Side-chain swaps in a minibinder for a Populus DHHA2 domain-containing protein

The surface that the binder covered on this DHHA2 domain-containing protein from Populus comprised an exposed strand, the loop following it, and neighboring helices lined with aromatic and aliphatic side chains. All structures and binding effects described here were inferred by computation, and none was observed in an experiment.

Target sequence: MRLNLYLKARKDDVSAGVPGKFLHAVIGQDVSDVGSIASTIMYALYLNETIKSDQFCTVPIINMTRTDLSSHAELKWLLDSCHIDVPSLLFVDEIDLSYFDLFGCLKLVLVNGHKLPTRQEALKEAVVELFNCRKGESVYPWIETVTVDQVSQMLLVQDQWCLILG

Starting binder sequence: MSEIEKALEEFKKNPEEVELESEDGKLYLKRDDEEGLEYLLYQDKKFGFEFYFIFNLKKTKEKPLERAVKFIEFFRKAAEELSKKQ

Predicted structure:
């Protein structure tokens, strides 16, 4: 499964400190929203497959602790049903984002949210992009977020992405 | 998607707020020079997905709207392939 190969490779790169590269982190909300987690993984994989630069280590980060996942059976069941290798996922407590930010090597993509949680507020200047903003961001009255079901379907067929991307 | 690509090219030349209804979907584009932000919203008519992007222009060196349109095209093509595997 090419998704799991990607996840393992990037976790190994992060463990090595990502020398000479930006950490390009795709991070969801700190709530146990299954759709936001699925969107985080999907968008991170897309960016990894389409950014043609070796200056970036693009990685999804689950914005909870690994222990928190163990208490969310529905989320664990979804990850297992999608054949996602949970040991290969990076959880927010397993990576020192402040280290990368201190050296100007962090770029954040927020998924399904418009701001970082209070405990992560110091990282706000690293945010470069928002994706799947929640319904009710008021600048444009017809703006709505992408539904969870559509993103989950994309993860179920991620092995077919090479045919689509060409 | 050709109407969407044309609208993007016009937006690059003259970044006036765009509300486009095309055969494939609805597109919204805006640049906020004061905040240094660009916005793209796409609502697909056939598959019903909606994507919303906000880019920080001060921190993004790539062509963010072009990348967003390519993602929408990818997602739409993937949805088409899923519908064939009934």
């Amino acid at each position: 499964m090419r998704l799991n190969l990607y996840l393992k490779a990037r976790k190994d790169d992060v463990s090595a400190g990502v020398p000479g590269k930006f950490l390009h982190a795709v991070i969801g909300q700190d709530v146990s929203d299954v759709g936001s987690i699925a969107s985080t993984i999907m968008y991170a994989l897309y960016l990894n497959e389409t950014i043609k630069s070796d200056q970036f280590c693009t990685v999804p980060i689950i914005n909870m602790t690994r222990t928190d996942l163990s208490s969310h059976a529905e989320l664990k069941w979804l990850l297992d049903s999608c054949h996602i290798d949970v040991p290969s996922l990076l959880f927010v407590d397993e990576i020192d984002l402040s280290y990368f930010d201190l050296f100007g090597c962090l770029k954040l993509v927020l998924v399904n949210g418009h701001k970082l949680p209070t405990r992560q507020e110091a990282l706000k200047e690293a945010v470069v992009e928002l994706f799947n903003c929640r319904k009710g961001e008021s600048v444009y009255p017809w703006i709505e977020t992408v539904t969870v079901d559509q993103v989950s379907q994309m993860l179920l067929v991620q092995d077919q992405w090479c045919l689509i991307l060409g | 998607m050709s109407e969407i690509e044309k609208a993007l090219e016009e937006f690059k030349k003259n970044p006036e707020e765009v509300e486009l209804e095309s055969e494939d979907g609805k597109l919204y584009l805006k640049r906020d020079d004061e905040e240094g932000l660009e916005y793209l919203l796409y609502q697909d008519k056939k598959f019903g997905f909606e994507f919303y992007f906000i880019f920080n222009l001060k921190k993004t060196k790539e062509k963010p709207l072009e990348r967003a349109v390519k993602f929408i095209e990818f997602f739409r093509k993937a949805a088409e392939e899923l519908s064939k595997k009934q």

In the 86-residue starting binder, strand 4 paired with the target's strand through backbone hydrogen bonds from Tyr52, Ile54 and Asn56 to target Asn132, Leu130 and Val128. Helix 2 laid Phe71, Phe74 and Phe75 against the target's helices. Each design was compared with the template, meaning the best binder so far, initially this one. Swapped residues always belong to the binder.

The first design combined Glu17 to Ala, in a loop, with Phe51 to Ser, in strand 4. Predicted affinity was far lower, and the template stayed. Glu17 had only grazed target Tyr140, and Ala17 made no lasting contact. Phe51 had packed on target Phe131 and Val146, whereas Ser51 touched Cys133, and the binder shifted position. Losing a large nonpolar side chain was a plausible cause, although the two swaps were not separated.

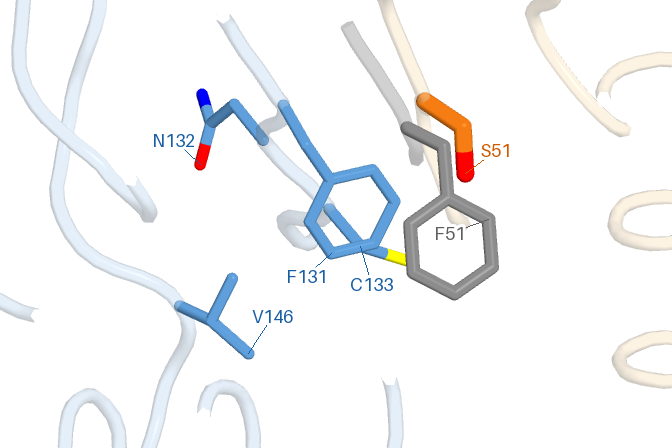
Binder Phe51 to Ser near target Phe131, Cys133 and Val146, with the old side chain gray, the new one orange and target residues blue. These views use one predicted model apiece and draw its polar contacts as dashes; the text goes by what most predictions agree on, which may be fewer bonds.

Lys59 to Ala, in the loop after strand 4, was expected to hurt binding and was dropped. Lysine had formed a salt bridge with target Glu125 and a hydrogen bond to its backbone. Alanine still touched target Val128 and made a backbone hydrogen bond to Lys107, but the Glu125 links vanished and the binder moved. The long, positive side chain probably anchored this end of the strand pairing.

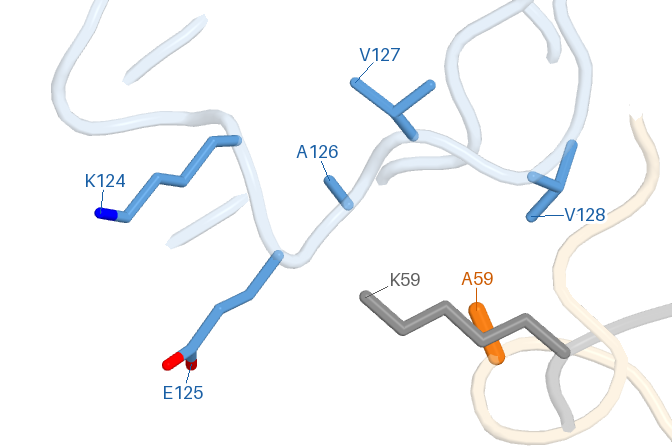
Binder Lys59 to Ala beside target Glu125 and Val128.

Glu50 to Leu, in strand 4, was predicted to diminish binding, so glutamate stayed. It had rested on target Glu144, while leucine only brushed Asn132. Farther away, binder Lys85 lost its hydrogen bond to target Gln160. Leucine apparently found no nonpolar partner to make up for these losses.

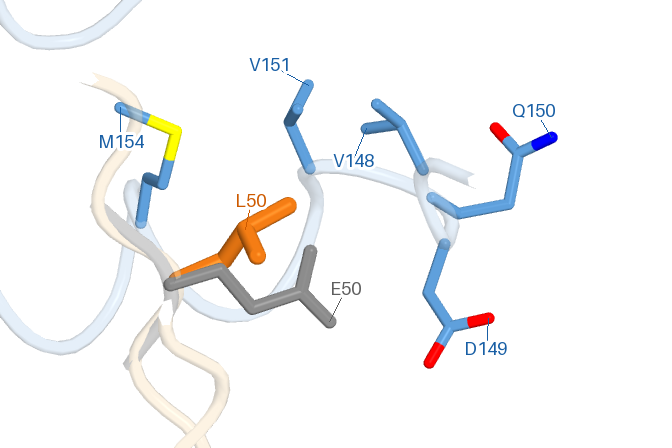
Binder Glu50 to Leu with target Val148, Gln150 and Met154, the old binder superimposed on the new pose.

The next design paired Lys45 to Arg, in a loop, with Tyr52 to Glu, in strand 4. Predicted affinity was higher, and it became the template. Neither residue at 45 held a steady target contact. Tyr52 had packed on target Cys133 and Ile143; Glu52 gave that up, kept the backbone pairing with Asn132 and added another hydrogen bond to that residue. This suggested that a polar group suited position 52, though the gain belonged to the pair.

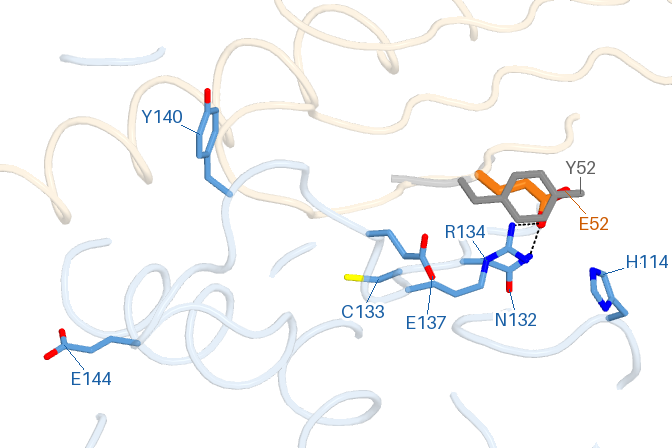
Binder Tyr52 to Glu among target His114, Asn132, Cys133 and Arg134.

Glu62 to Leu, in a loop, together with Arg67 to Gln, in helix 2, left predicted affinity about level, and neither was kept. Glu62 had no stable contact, and leucine merely grazed target Ile51. Arg67, which lay against Ile51 in this template, gave way to a glutamine hydrogen-bonded to target Tyr43, perhaps an even trade.

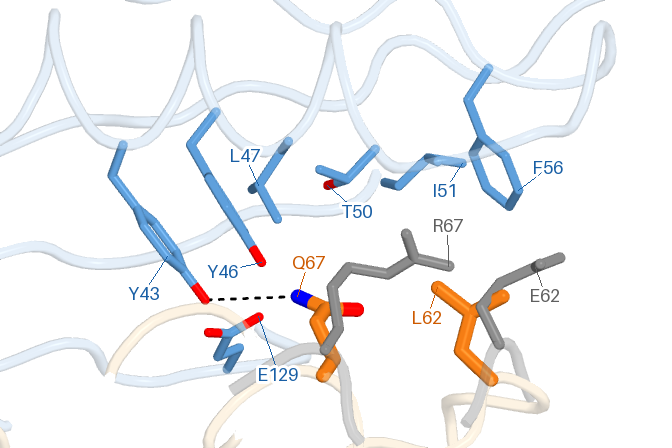
Binder Arg67 to Gln and Glu62 to Leu near target Tyr43 and Ile51.

With Asn56 to Phe, in strand 4, predicted binding hardly changed, and the template stood. The backbone bond to target Val128 survived, and the ring extended the packing from Val128 to Val127 and Leu130. The added nonpolar contact brought no evident benefit, so the backbone may have mattered most here.

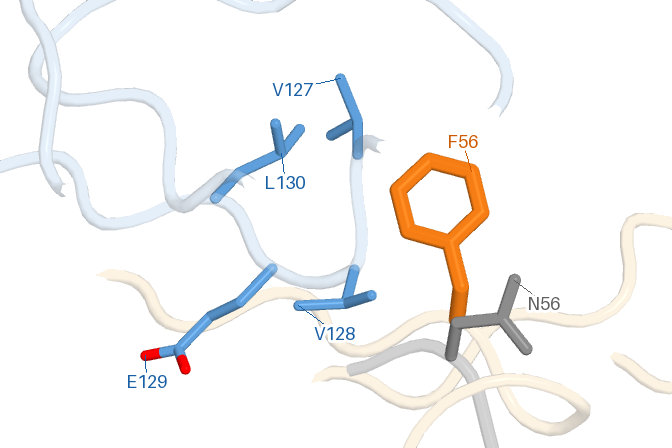
Binder Asn56 to Phe against target Val127, Val128 and Leu130.

Glu50 to Asn came with Phe74 to Glu, in helix 2. The design was inferior by the score and was set aside. Glu50 had lightly touched target Asn132, Cys133 and Lys135, and Asn50 paired its backbone with Arg134. Phe74 had nestled among target Tyr46, Met154, Trp161, Ile164 and Leu165, of which Glu74 retained only Trp161 and Leu165. Placing a charge in that hydrophobic patch was the likelier cost, but neither swap was tested alone.

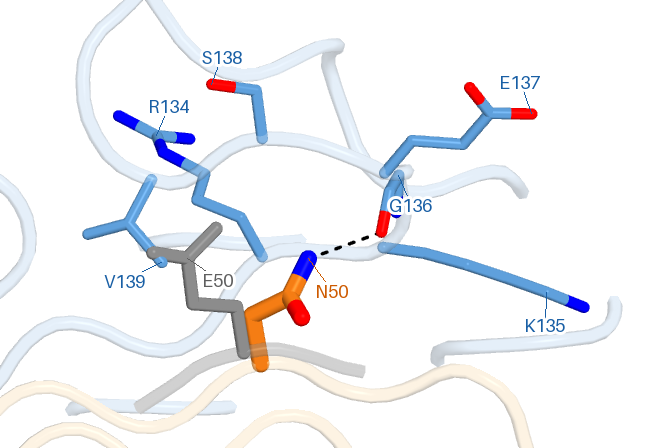
Binder Glu50 to Asn beside target Arg134, Lys135 and Gly136.

Phe53 to Gln, in strand 4, was about neutral for predicted affinity and was not adopted. The ring had packed on target Tyr43 and Phe131. Glutamine still lay on Phe131 and hydrogen-bonded to Tyr43, whose hydroxyl offers a polar partner on an otherwise aromatic surface. That bond may have offset the missing ring.

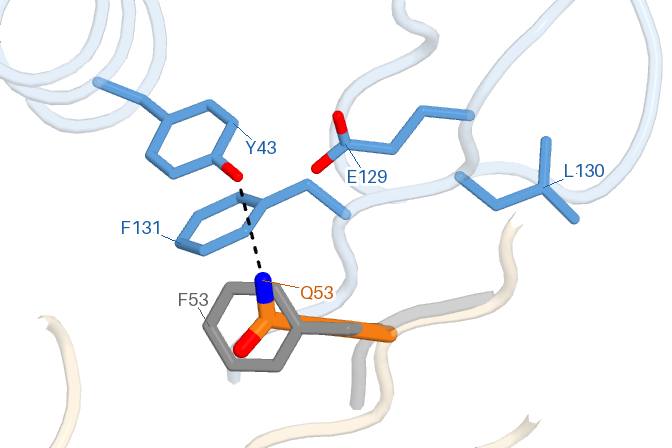
Binder Phe53 to Gln next to target Tyr43 and Phe131.

Leu82 to Val, near the end of helix 2, scored much like the template, which was retained. Valine kept leucine's contacts with target Gln153 and Val157 and also touched Met154. Either aliphatic side chain seemed adequate at this edge.

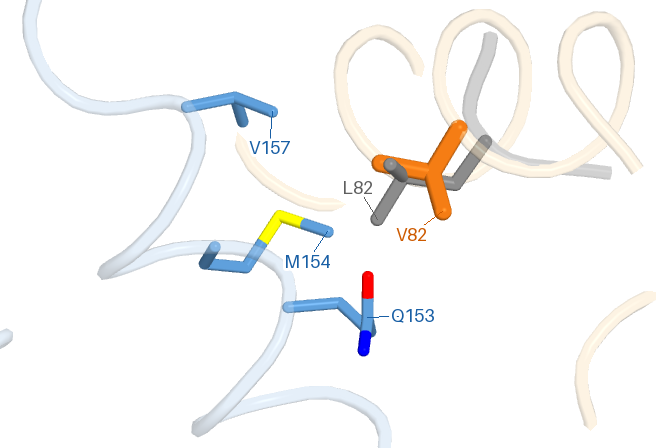
Binder Leu82 to Val by target Gln153, Met154 and Val157.

Leu41 to Ala, in strand 3, and Phe51 to Trp were together expected to hurt binding, and both were discarded. Position 41 had no steady target contact before or after, and tryptophan touched target Phe131 and Cys133 just as phenylalanine had. The contacts did not explain the decline. The larger ring may have fitted poorly, or alanine may have weakened the binder's own packing.

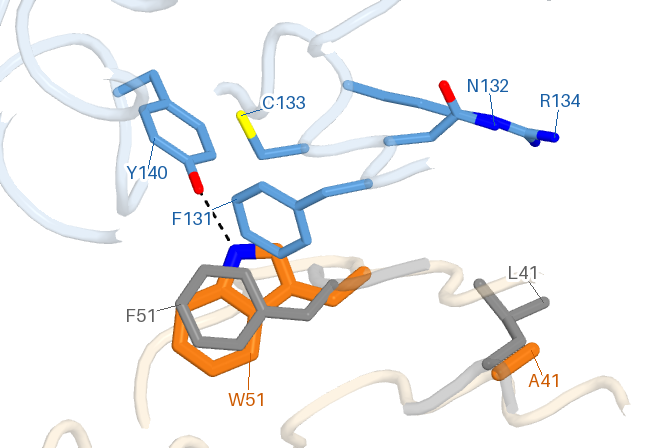
Binder Phe51 to Trp and Leu41 to Ala, with target Phe131, Cys133 and Tyr140.

Glu50 to Gln plus Phe74 to Met made little difference to predicted binding, and the template was unchanged. The binder shifted, and Gln50 rested on target Ile143 in place of glutamate's glancing contacts. Met74 held target Tyr46, Trp161 and Leu165 but lost Met154 and Ile164. A flexible nonpolar side chain appeared able to stand in for the ring.

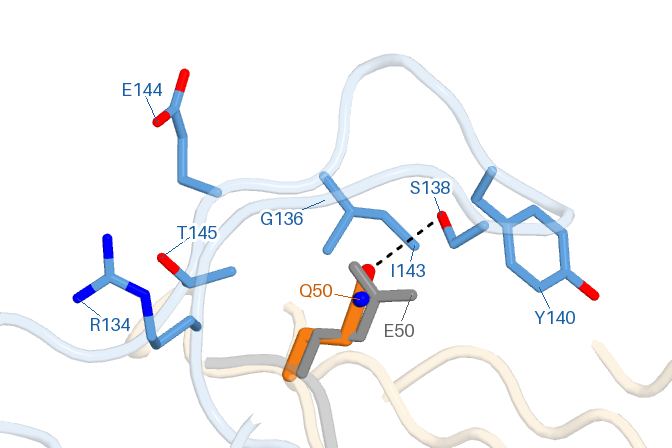
Binder Glu50 to Gln near target Arg134 and Ile143.

Phe51 to Leu was predicted to boost binding, and this design became the template, carrying Arg45 and Glu52 with it. Leucine packed on the same target residues, Phe131 and Cys133. The new contacts lay nearby: binder Arg45 paired its backbone with target Val139 and packed against it, and binder Lys46 made a backbone hydrogen bond to Ser138. Binder Phe47 and Phe75 let go of target Gln150. The smaller side chain may have preserved the packing while letting the two loops meet.

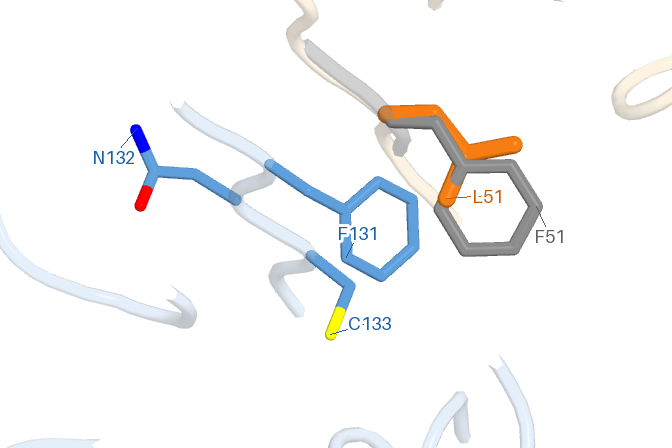
Binder Phe51 to Leu against target Phe131, Asn132 and Cys133.

After Glu52 to Leu, predicted affinity was far lower, and glutamate was retained. In this template Glu52 both hydrogen-bonded to target Asn132 and formed a salt bridge with Arg134. Leucine kept the backbone pairing and leaned on Asn132 but could supply neither side-chain interaction. The binder moved, and its Arg45 and Lys46 lost their bonds to the target loop. This single swap supported the inference that a carboxylate suited position 52 better than a hydrophobic group.

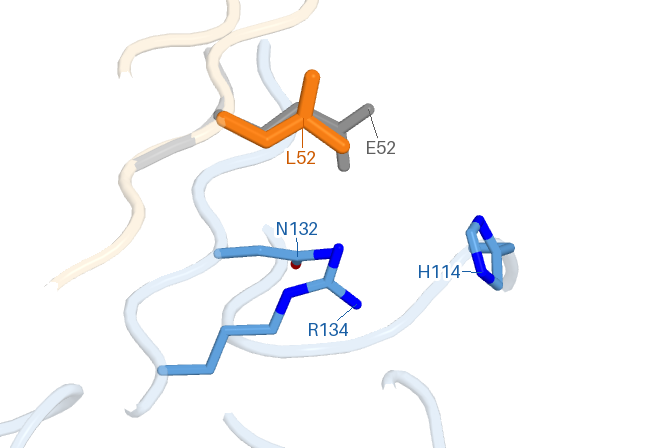
Binder Glu52 to Leu facing target His114, Asn132 and Arg134.

Phe74 to Leu left predicted binding essentially unchanged and was not carried forward. Leucine reached the same target residues as the ring: Tyr46, Leu155, Trp161, Ile164 and Leu165. Taken with the methionine and glutamate designs, this suggested that the patch needed nonpolar bulk, aromatic or otherwise.

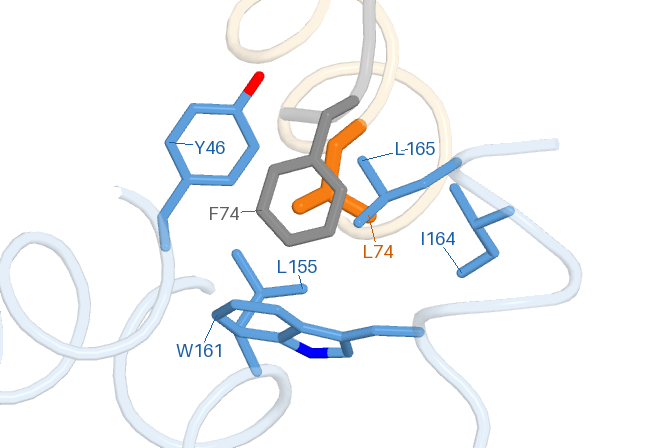
Binder Phe74 to Leu among target Tyr46, Leu155, Trp161, Ile164 and Leu165.

Leu51 to Thr, combined with Phe75 to Ile in helix 2, came out about even by the score, so the template remained. Thr51 touched target Val148 instead of Phe131 and Cys133. Ile75 kept target Val148 and Val151 but lost Met42 and Leu155. Meanwhile binder Phe49 paired its backbone with target Val146 and packed on Thr147 and Val148, possibly compensating. Position 51 could thus accept a small, partly polar residue, at least alongside Ile75.

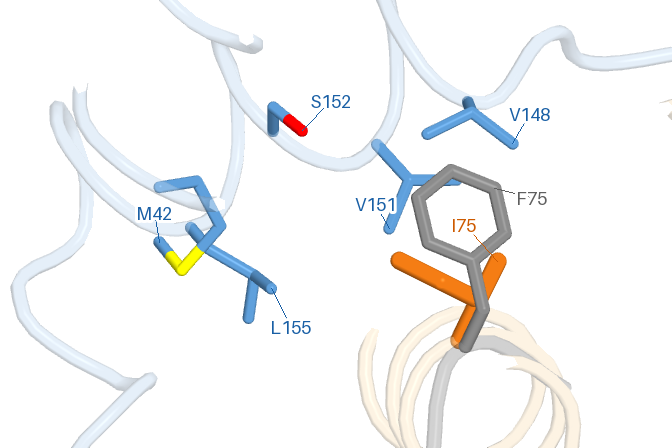
Binder Phe75 to Ile with target Met42, Val148, Val151 and Leu155.

Ala78 to Met, in helix 2, was expected neither to help nor to hurt appreciably, and alanine stayed. It had touched target Leu155, whereas methionine reached Met154, Trp161 and Ile164. Binder Phe74 traded target Leu155 for Met154, so the longer side chain seemed mainly to redistribute the packing.

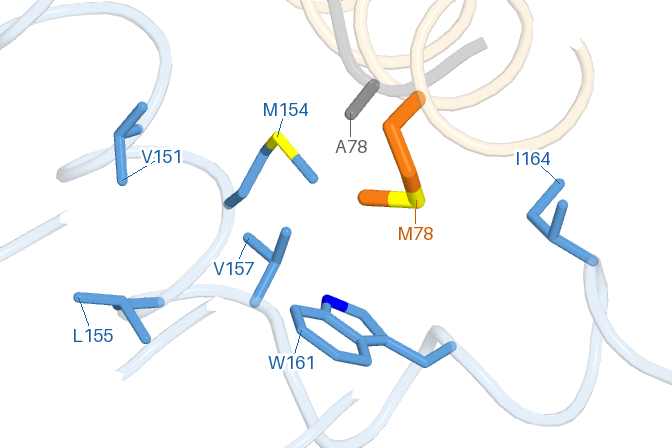
Binder Ala78 to Met near target Met154, Leu155, Trp161 and Ile164.

Phe75 to Ile on its own gave similar predicted affinity and did not displace the template. Isoleucine again held target Val148 and Val151 while losing Met42 and Leu155, and binder Phe49 again paired with target Val146. That rearrangement therefore did not require Thr51, and it may have balanced the reduced packing.

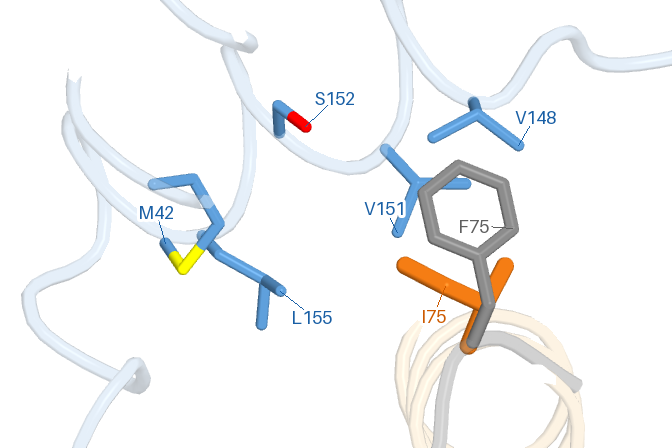
Binder Phe75 to Ile alone, beside target Met42, Val148, Val151 and Leu155.

Lys70 to Arg, in helix 2, had no clear effect on predicted binding and was left out. Both side chains only skimmed target Tyr46, so exchanging one positive group for another altered little.

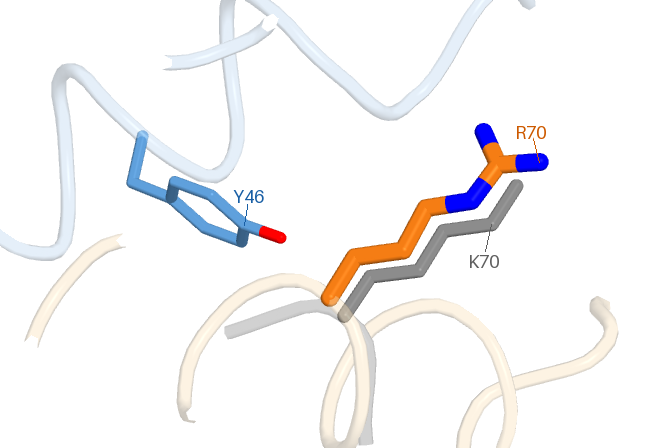
Binder Lys70 to Arg next to target Tyr46.

The best design overall carried Lys45 to Arg, Phe51 to Leu and Tyr52 to Glu. It was far superior to the starting binder by the score, and its interface was predicted with confidence.

Final binder sequence: MSEIEKALEEFKKNPEEVELESEDGKLYLKRDDEEGLEYLLYQDRKFGFELEFIFNLKKTKEKPLERAVKFIEFFRKAAEELSKKQ

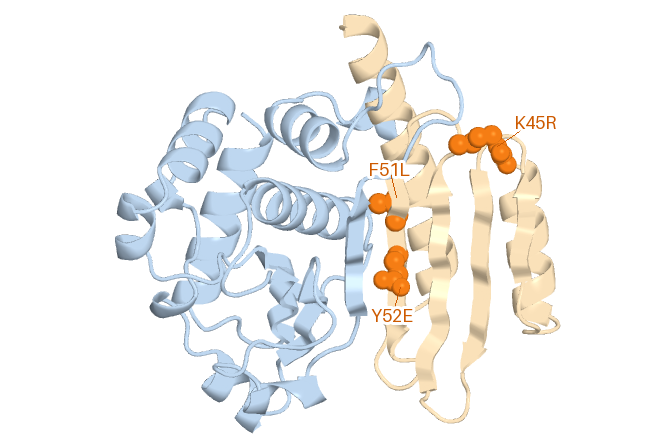
The final complex, with the target pale blue, the binder pale orange and the side chains that differ from the start shown as orange spheres.

The predictions favored a binder whose backbone paired along the target's strand, through positions 50, 52, 54 and 56, and continued onto the target loop through positions 45, 46 and 48. They favored charged side chains toward both ends: Glu52 facing target Asn132 and Arg134, and Lys59 facing target Glu125. Position 50 did well with glutamate, which also bridged to Arg134 in the final model, and tolerated glutamine in a paired swap. At 51, leucine against target Phe131 and Cys133 outperformed phenylalanine. Arginine at 45 was never assessed apart from Glu52.

On the target's helices, the predictions favored nonpolar cover from binder positions 71, 74 and 75. Phe71, which lay on target Met42, Tyr43, Tyr46 and Phe131, was never varied, while 74 accepted leucine or methionine and 75 accepted isoleucine. Extra bulk at 56 or 78 brought no predicted gain. The models argued against leucine at 50 or 52 and alanine at 59 and, less certainly because those swaps came in pairs, against serine or tryptophan at 51 and glutamate at 74.